Researcher: The target is the exodeoxyribonuclease 7 small subunit: MTENATSTDMNTPATSLTDKERELIAQMPYEEARDKLIQAVQALETGGLNLDQSMRQWEIGEALAKRAQGLLNDVRAKLDQAQAEQAANEATAGTQSNLD

The starting minibinder is: SKKEKKEIKKKLRLILFKALLDFYKYDLSFNEQLVEILSNNPDFETNPELQEQKAAAEKNMKILKEEIKSVEKRIKKVEAE

A model of the two together, with the target as the first chain:
């Protein structure tokens, strides 16, 4: 994979996520990703960050949001299947059992 | 300029707040689905673990609704700056 492309508006050596940071986030459990996303939001809200620091918190937050949402997507696929099985069972029961 | 840097920081805050809002709304929808599935499980009335899971999901929904309101207020405040 070629990762030499920079973001359209940013190309500074201090503001991009490192490979190690991307790997840590990719393996992060849901509750940790959620909590760290909230921390990144709070850091931007508190103020006192220069522009480079603000861009770094934004990059961290975006990656954490994607991780947390991806984890919820994985579990939601299982819930969608369970819900479809529930609906199929109810439909079968309703069409057959009442006549006997 | 200082004004341009301030506007960039404002935009960064808005983008991240909107990402957090989208995440909370997604998480709320997930918990709503879970409550429906647990409520419709034929074993629900006799299985304390299912009852505990539903109660936890309902507690999460209440928290998420308040967090959504809070983030929406913060977005409006930032936009008015």
């Amino acid at each position: 994979m070629t990762e030499n492309a920079t973001s359209t508006d940013m190309n500074t050596p201090a503001t991009s996520l490192t490979d190690k940071e991307r790997e840590l986030i990719a393996q992060m459990p849901y509750e940790e990703a959620r909590d760290k996303l909230i921390q990144a939001v709070q850091a931007l809200e508190t103020g006192g960050l220069n522009l480079d620091q603000s861009m770094r918190q934004w990059e961290i937050g975006e990656a954490l949001a994607k991780r947390a949402q991806g984890l919820l997507n994985d579990v939601r696929a299982k819930l969608d299947q369970a819900q479809a099985e529930q609906a199929a069972n109810e439909a079968t029961a309703g069409t057959q059992s009442n006549l006997d | 300029s200082k004004k341009e840097k301030k506007e960039i920081k404002k935009k960064l805050r808005l983008i991240l707040f909107k990402a957090l809002l989208d995440f909370y709304k997604y998480d709320l929808s997930f918990n709503e689905q879970l409550v429906e599935i647990l409520s419709n499980n034929p074993d629900f009335e006799t299985n304390p673990e299912l009852q505990e899971q539903k109660a936890a999901a309902e507690k999460n929904m209440k928290i998420l609704k308040e967090e959504i309101k809070s983030v929406e207020k913060r977005i409006k405040k930032v936009e008015a700056e």

Where do they meet?

Modeller: The binder's first helix lies along a largely helical site. Binder L12, L16 and L20 cover a patch including target L37, V41, L44 and W58. Binder F23 sits by target Y30 and A68, and binder F30, L34 and I37 follow the target from L72 to Q86. These structures, and each substitution's effect on binding, are computed rather than measured.

Researcher: What does L20Y do in the first helix?

Modeller: It is predicted to weaken binding greatly. Binder L20 rests against target L37 and V41, whereas the tyrosine mutant cannot be placed reliably. The rigid ring may be too bulky here.

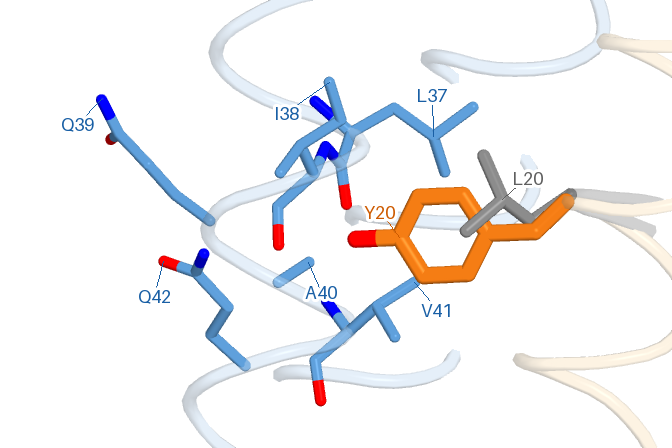
L20Y overlaid on the parent's pose, with the old side chain gray, the new one orange and target residues, including L37, I38 and V41, blue. Dashes in these pictures mark polar contacts in a single prediction; the text counts only contacts that most of the models share.

Researcher: And F23V, a turn further along?

Modeller: This mutant is far more likely to bind, by the model, and becomes the parent. Valine keeps target Y30, L37 and A68, trading R34 and L72 for A65 and Q69. Binder L16 also gains target L37, and binder L20 gains target I38, suggesting that the smaller side chain lets the helix settle better.

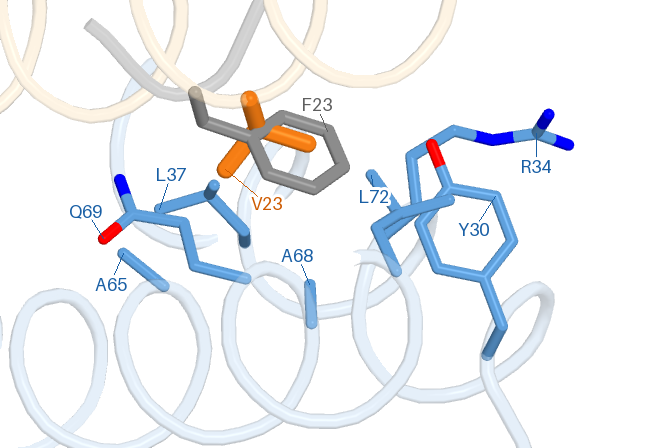
F23V with target Y30, R34, L37, A65, A68, Q69 and L72.

Researcher: What about L16H?

Modeller: It is predicted to destabilize the complex severely. Binder L16 nestles among target L37, A40, V41, L44, W58, G61 and E62. Histidine hydrogen-bonds to the target backbone at Q57 and W58 but loses L37, A40 and E62. Those bonds probably cannot repay burying a polar ring.

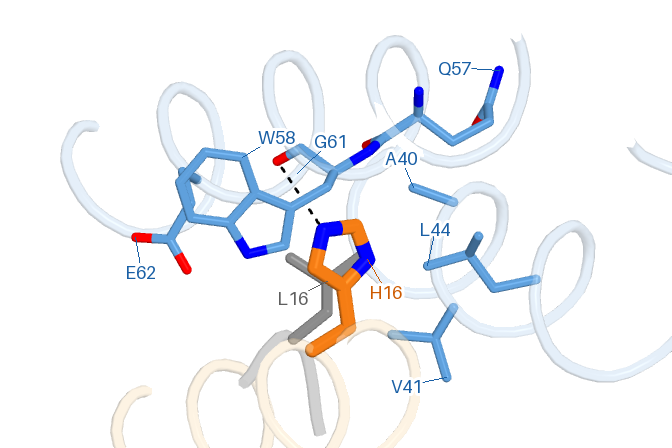
L16H with target A40, V41, L44, Q57 and W58.

Researcher: And L16P at the same position?

Modeller: Binding is predicted to weaken sharply. Of leucine's target partners, only L44 and W58 remain. Proline likely underfills the pocket and, lacking a backbone amide hydrogen, may distort the helix.

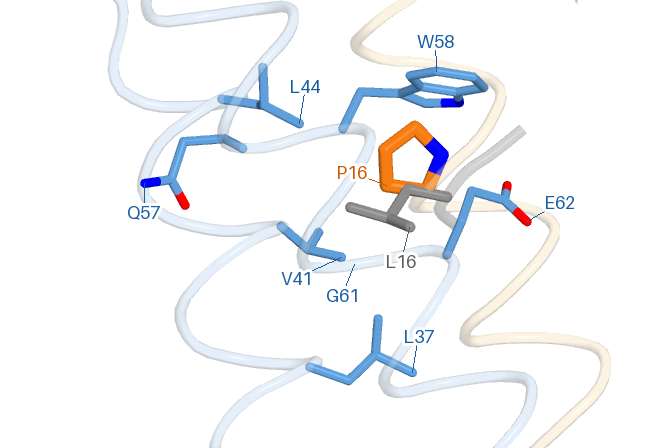
L16P with target L37, V41, L44 and W58.

Researcher: How does I8M fare, near the start of that helix?

Modeller: Predicted binding is about the same, so I8 stays. Either side chain touches target L51, which seems to accept both hydrophobic shapes.

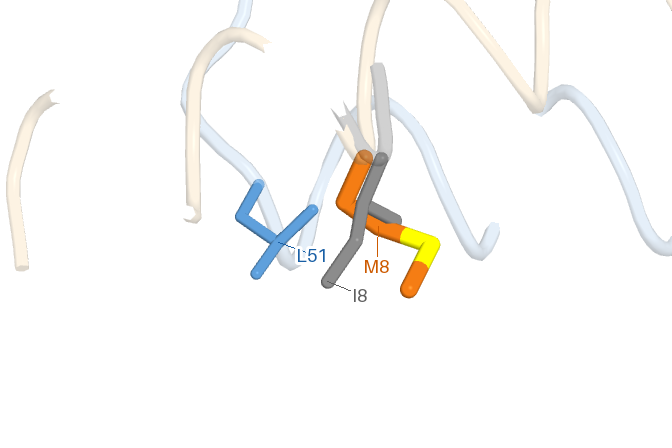
I8M beside target L51.

Researcher: What happens with Y26F?

Modeller: The mutant is about as likely to bind as the parent, by the model, and is not kept. Both rings meet target Q69 and L72, and phenylalanine adds R76. The hydroxyl appears dispensable.

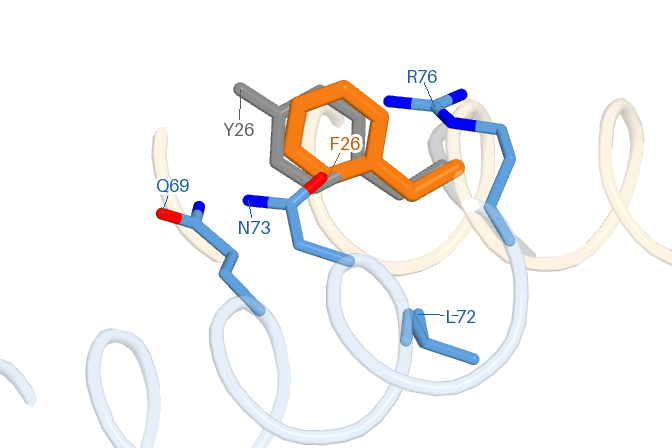
Y26F with target Q69, L72, N73 and R76.

Researcher: And adding a hydroxyl, with F17Y?

Modeller: The complex's predicted stability hardly moves, so F17 remains. Tyrosine keeps the contacts with target V41 and E45 and adds a hydrogen bond to E45. That bond may merely replace one with water.

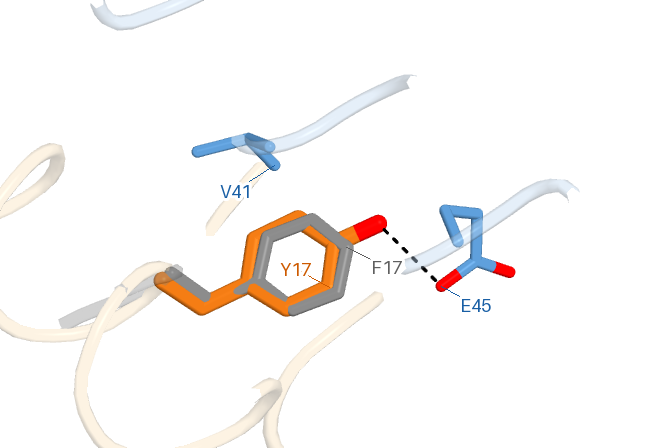
F17Y with target V41 and E45.

Researcher: What does R74G do in the binder's second helix?

Modeller: It is predicted to leave binding much as it was, and is set aside. The salt bridge from binder R74 to target E45 disappears, and glycine makes no lasting contact. Binder R13 pairs with that glutamate instead, perhaps compensating.

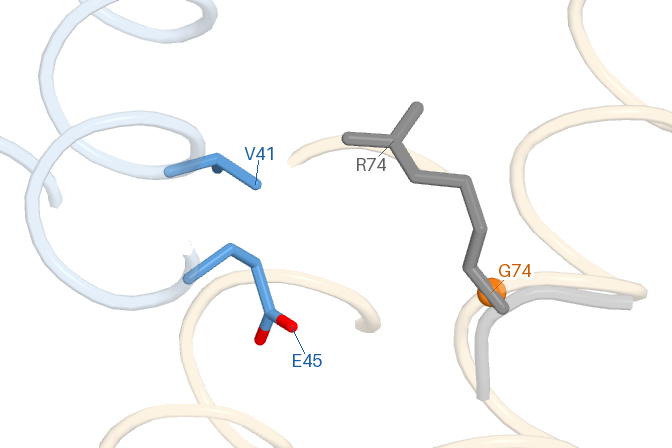
R74G with target V41 and E45.

Researcher: Back in the first helix, what about S29D?

Modeller: By the model, binding is about equally likely, so serine stays. Its hydrogen bond to target R76 becomes a salt bridge. The cost of drawing charges out of water may offset their attraction.

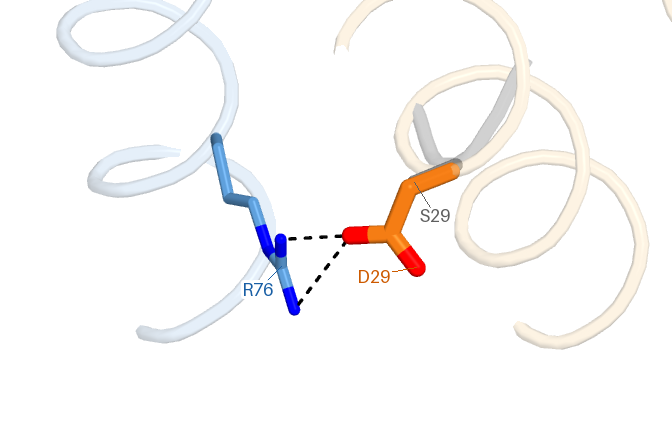
S29D beside target R76.

Researcher: How does V23N compare?

Modeller: This mutant is less likely to bind, by the model. Valine's contacts with target Y30, L37, A65, A68 and Q69 give way to just a hydrogen bond with Y30. Since asparagine is also smaller than phenylalanine, the position seems to need nonpolar character as well as modest size.

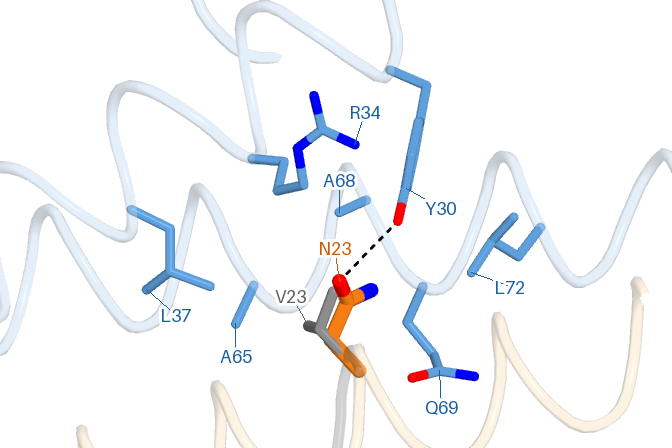
V23N with target Y30, L37, A65, A68 and Q69.

Researcher: What about reversing a charge with R74E?

Modeller: Predicted binding is essentially unchanged, and the parent stands. The salt bridge is replaced by a like charge near target E45. Binder R13 again bridges to that residue, which may offset the repulsion.

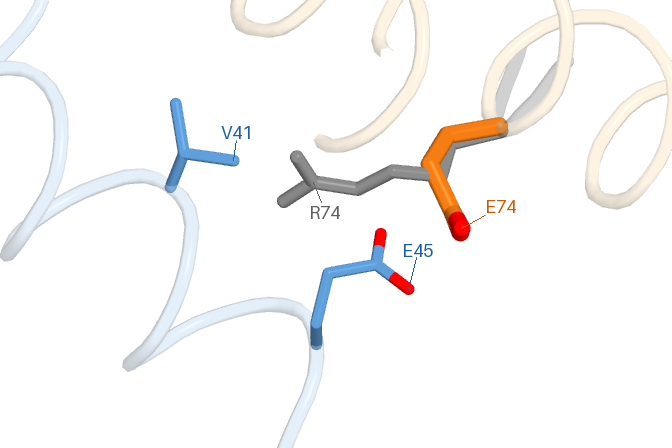
R74E with target V41 and E45.

Researcher: And F30L, further down the first helix?

Modeller: It is predicted to strengthen binding, so the parent now carries F23V+F30L. Phenylalanine touches target V75 and L79, while leucine also reaches L72 and R76. Its branched shape may fit this stretch of helix better than a flat ring. The gain comes even though binder V23 loses touch with target L37 and Q69.

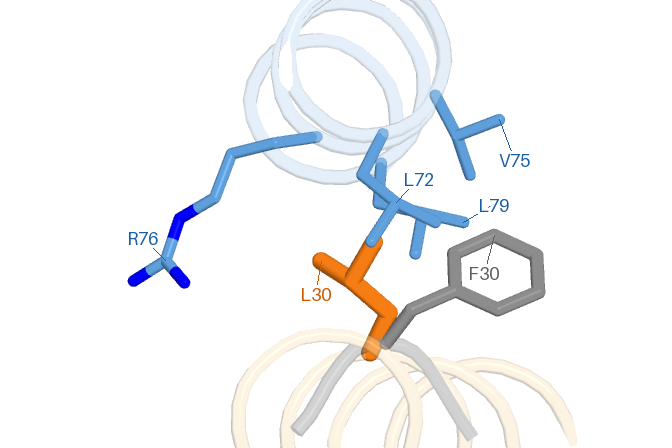
F30L with target L72, V75, R76 and L79.

Researcher: What does L20K do on that parent?

Modeller: It is predicted to preserve binding, and leucine is retained. Lysine meets the same target residues, L37, I38 and V41. Its flexible hydrocarbon stem can plausibly stand in for leucine while the charge points toward water, an adjustment that tyrosine's stiff ring may not manage.

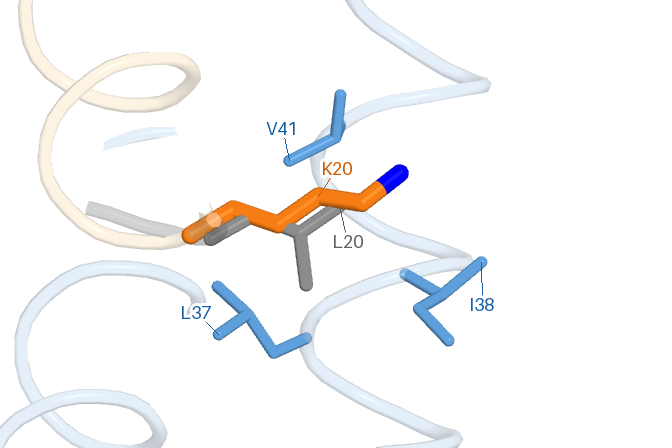
L20K with target L37, I38 and V41.

Researcher: And Y24V?

Modeller: The model finds this mutant about as likely to bind, and Y24 stays. Tyrosine leans on target R34, while valine has no persistent partner, so that contact apparently contributes little.

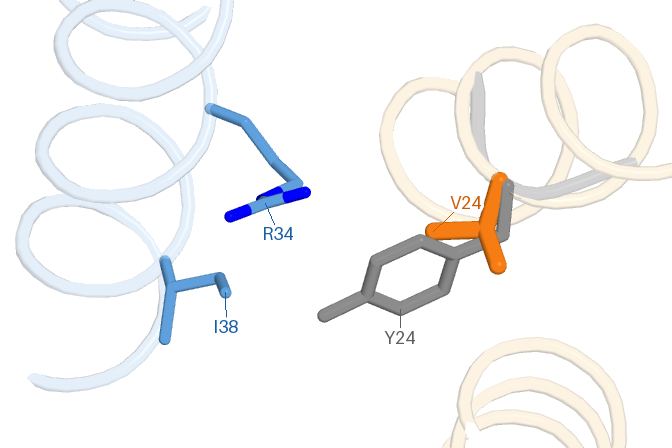
Y24V with target R34 and I38.

Researcher: What comes of Y26E?

Modeller: Little change in stability is predicted, so the parent is kept. Tyrosine touches target L72, N73 and R76, hydrogen-bonding to N73. Glutamate keeps L72, loses N73 and forms a salt bridge with R76, which also gains hydrogen bonds from binder S29 and Q33. The gains and losses may cancel.

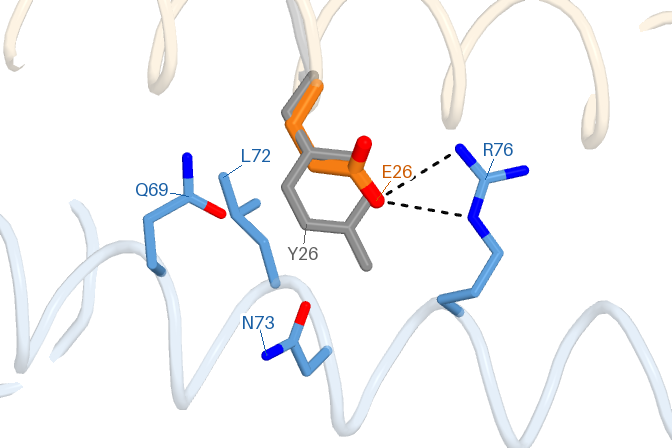
Y26E with target Q69, L72, N73 and R76.

Researcher: How about R74L?

Modeller: It is predicted to have little effect on binding and is not carried forward. Leucine lies against target E45 in place of the salt bridge. With glycine and glutamate also tolerated, binder position 74 appears to matter little.

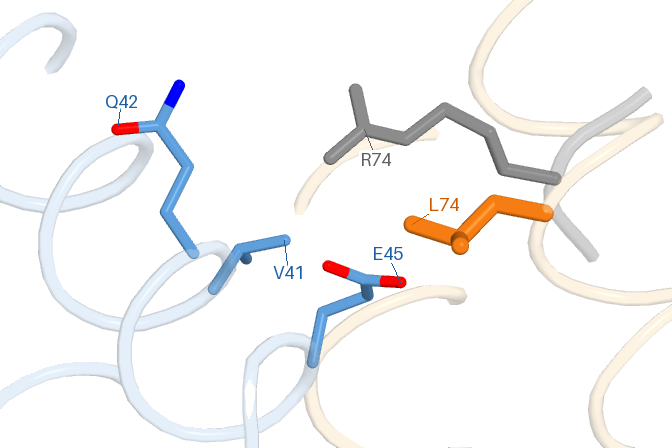
R74L with target V41, Q42 and E45.

Researcher: And Q33D?

Modeller: Predicted binding stays level, so glutamine remains. It touches target L79 and hydrogen-bonds to D80 and Q83, whereas the shorter aspartate forms a salt bridge with target R76. The two arrangements seem roughly equivalent.

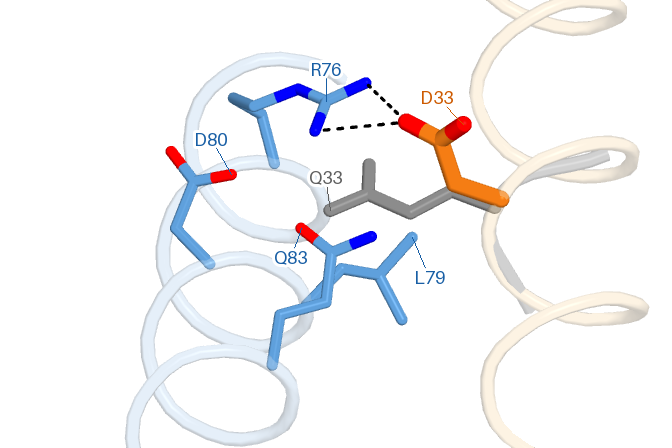
Q33D with target R76, L79, D80 and Q83.

Researcher: Which design is best overall?

Modeller: F23V+F30L, which by the model is far more likely to bind than the start. Its sequence is: SKKEKKEIKKKLRLILFKALLDVYKYDLSLNEQLVEILSNNPDFETNPELQEQKAAAEKNMKILKEEIKSVEKRIKKVEAE

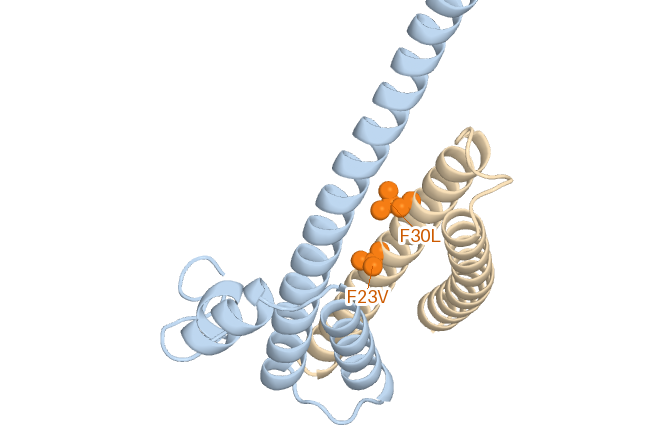
The whole final complex, with the target pale blue, the binder pale orange and the F23V and F30L side chains as orange spheres.

Researcher: So what does this target want from a binder?

Modeller: The predictions favor a helix with an aliphatic face, carried by binder positions 16, 20, 23 and 30. Leucine suits position 16, in the pocket by target L44 and W58. Position 20 takes leucine or lysine across target L37, I38 and V41. Small, nonpolar valine suits position 23, by target Y30 and A68, and leucine suits position 30, along target L72 to L79.

They disfavor tyrosine at 20, phenylalanine at 23 or 30, histidine or proline at 16, and asparagine at 23. Binder positions 8, 17, 24, 26, 29, 33 and 74 tolerate the substitutions tried, and new hydrogen bonds or salt bridges there bring no clear predicted gain. The fit of the nonpolar face comes first.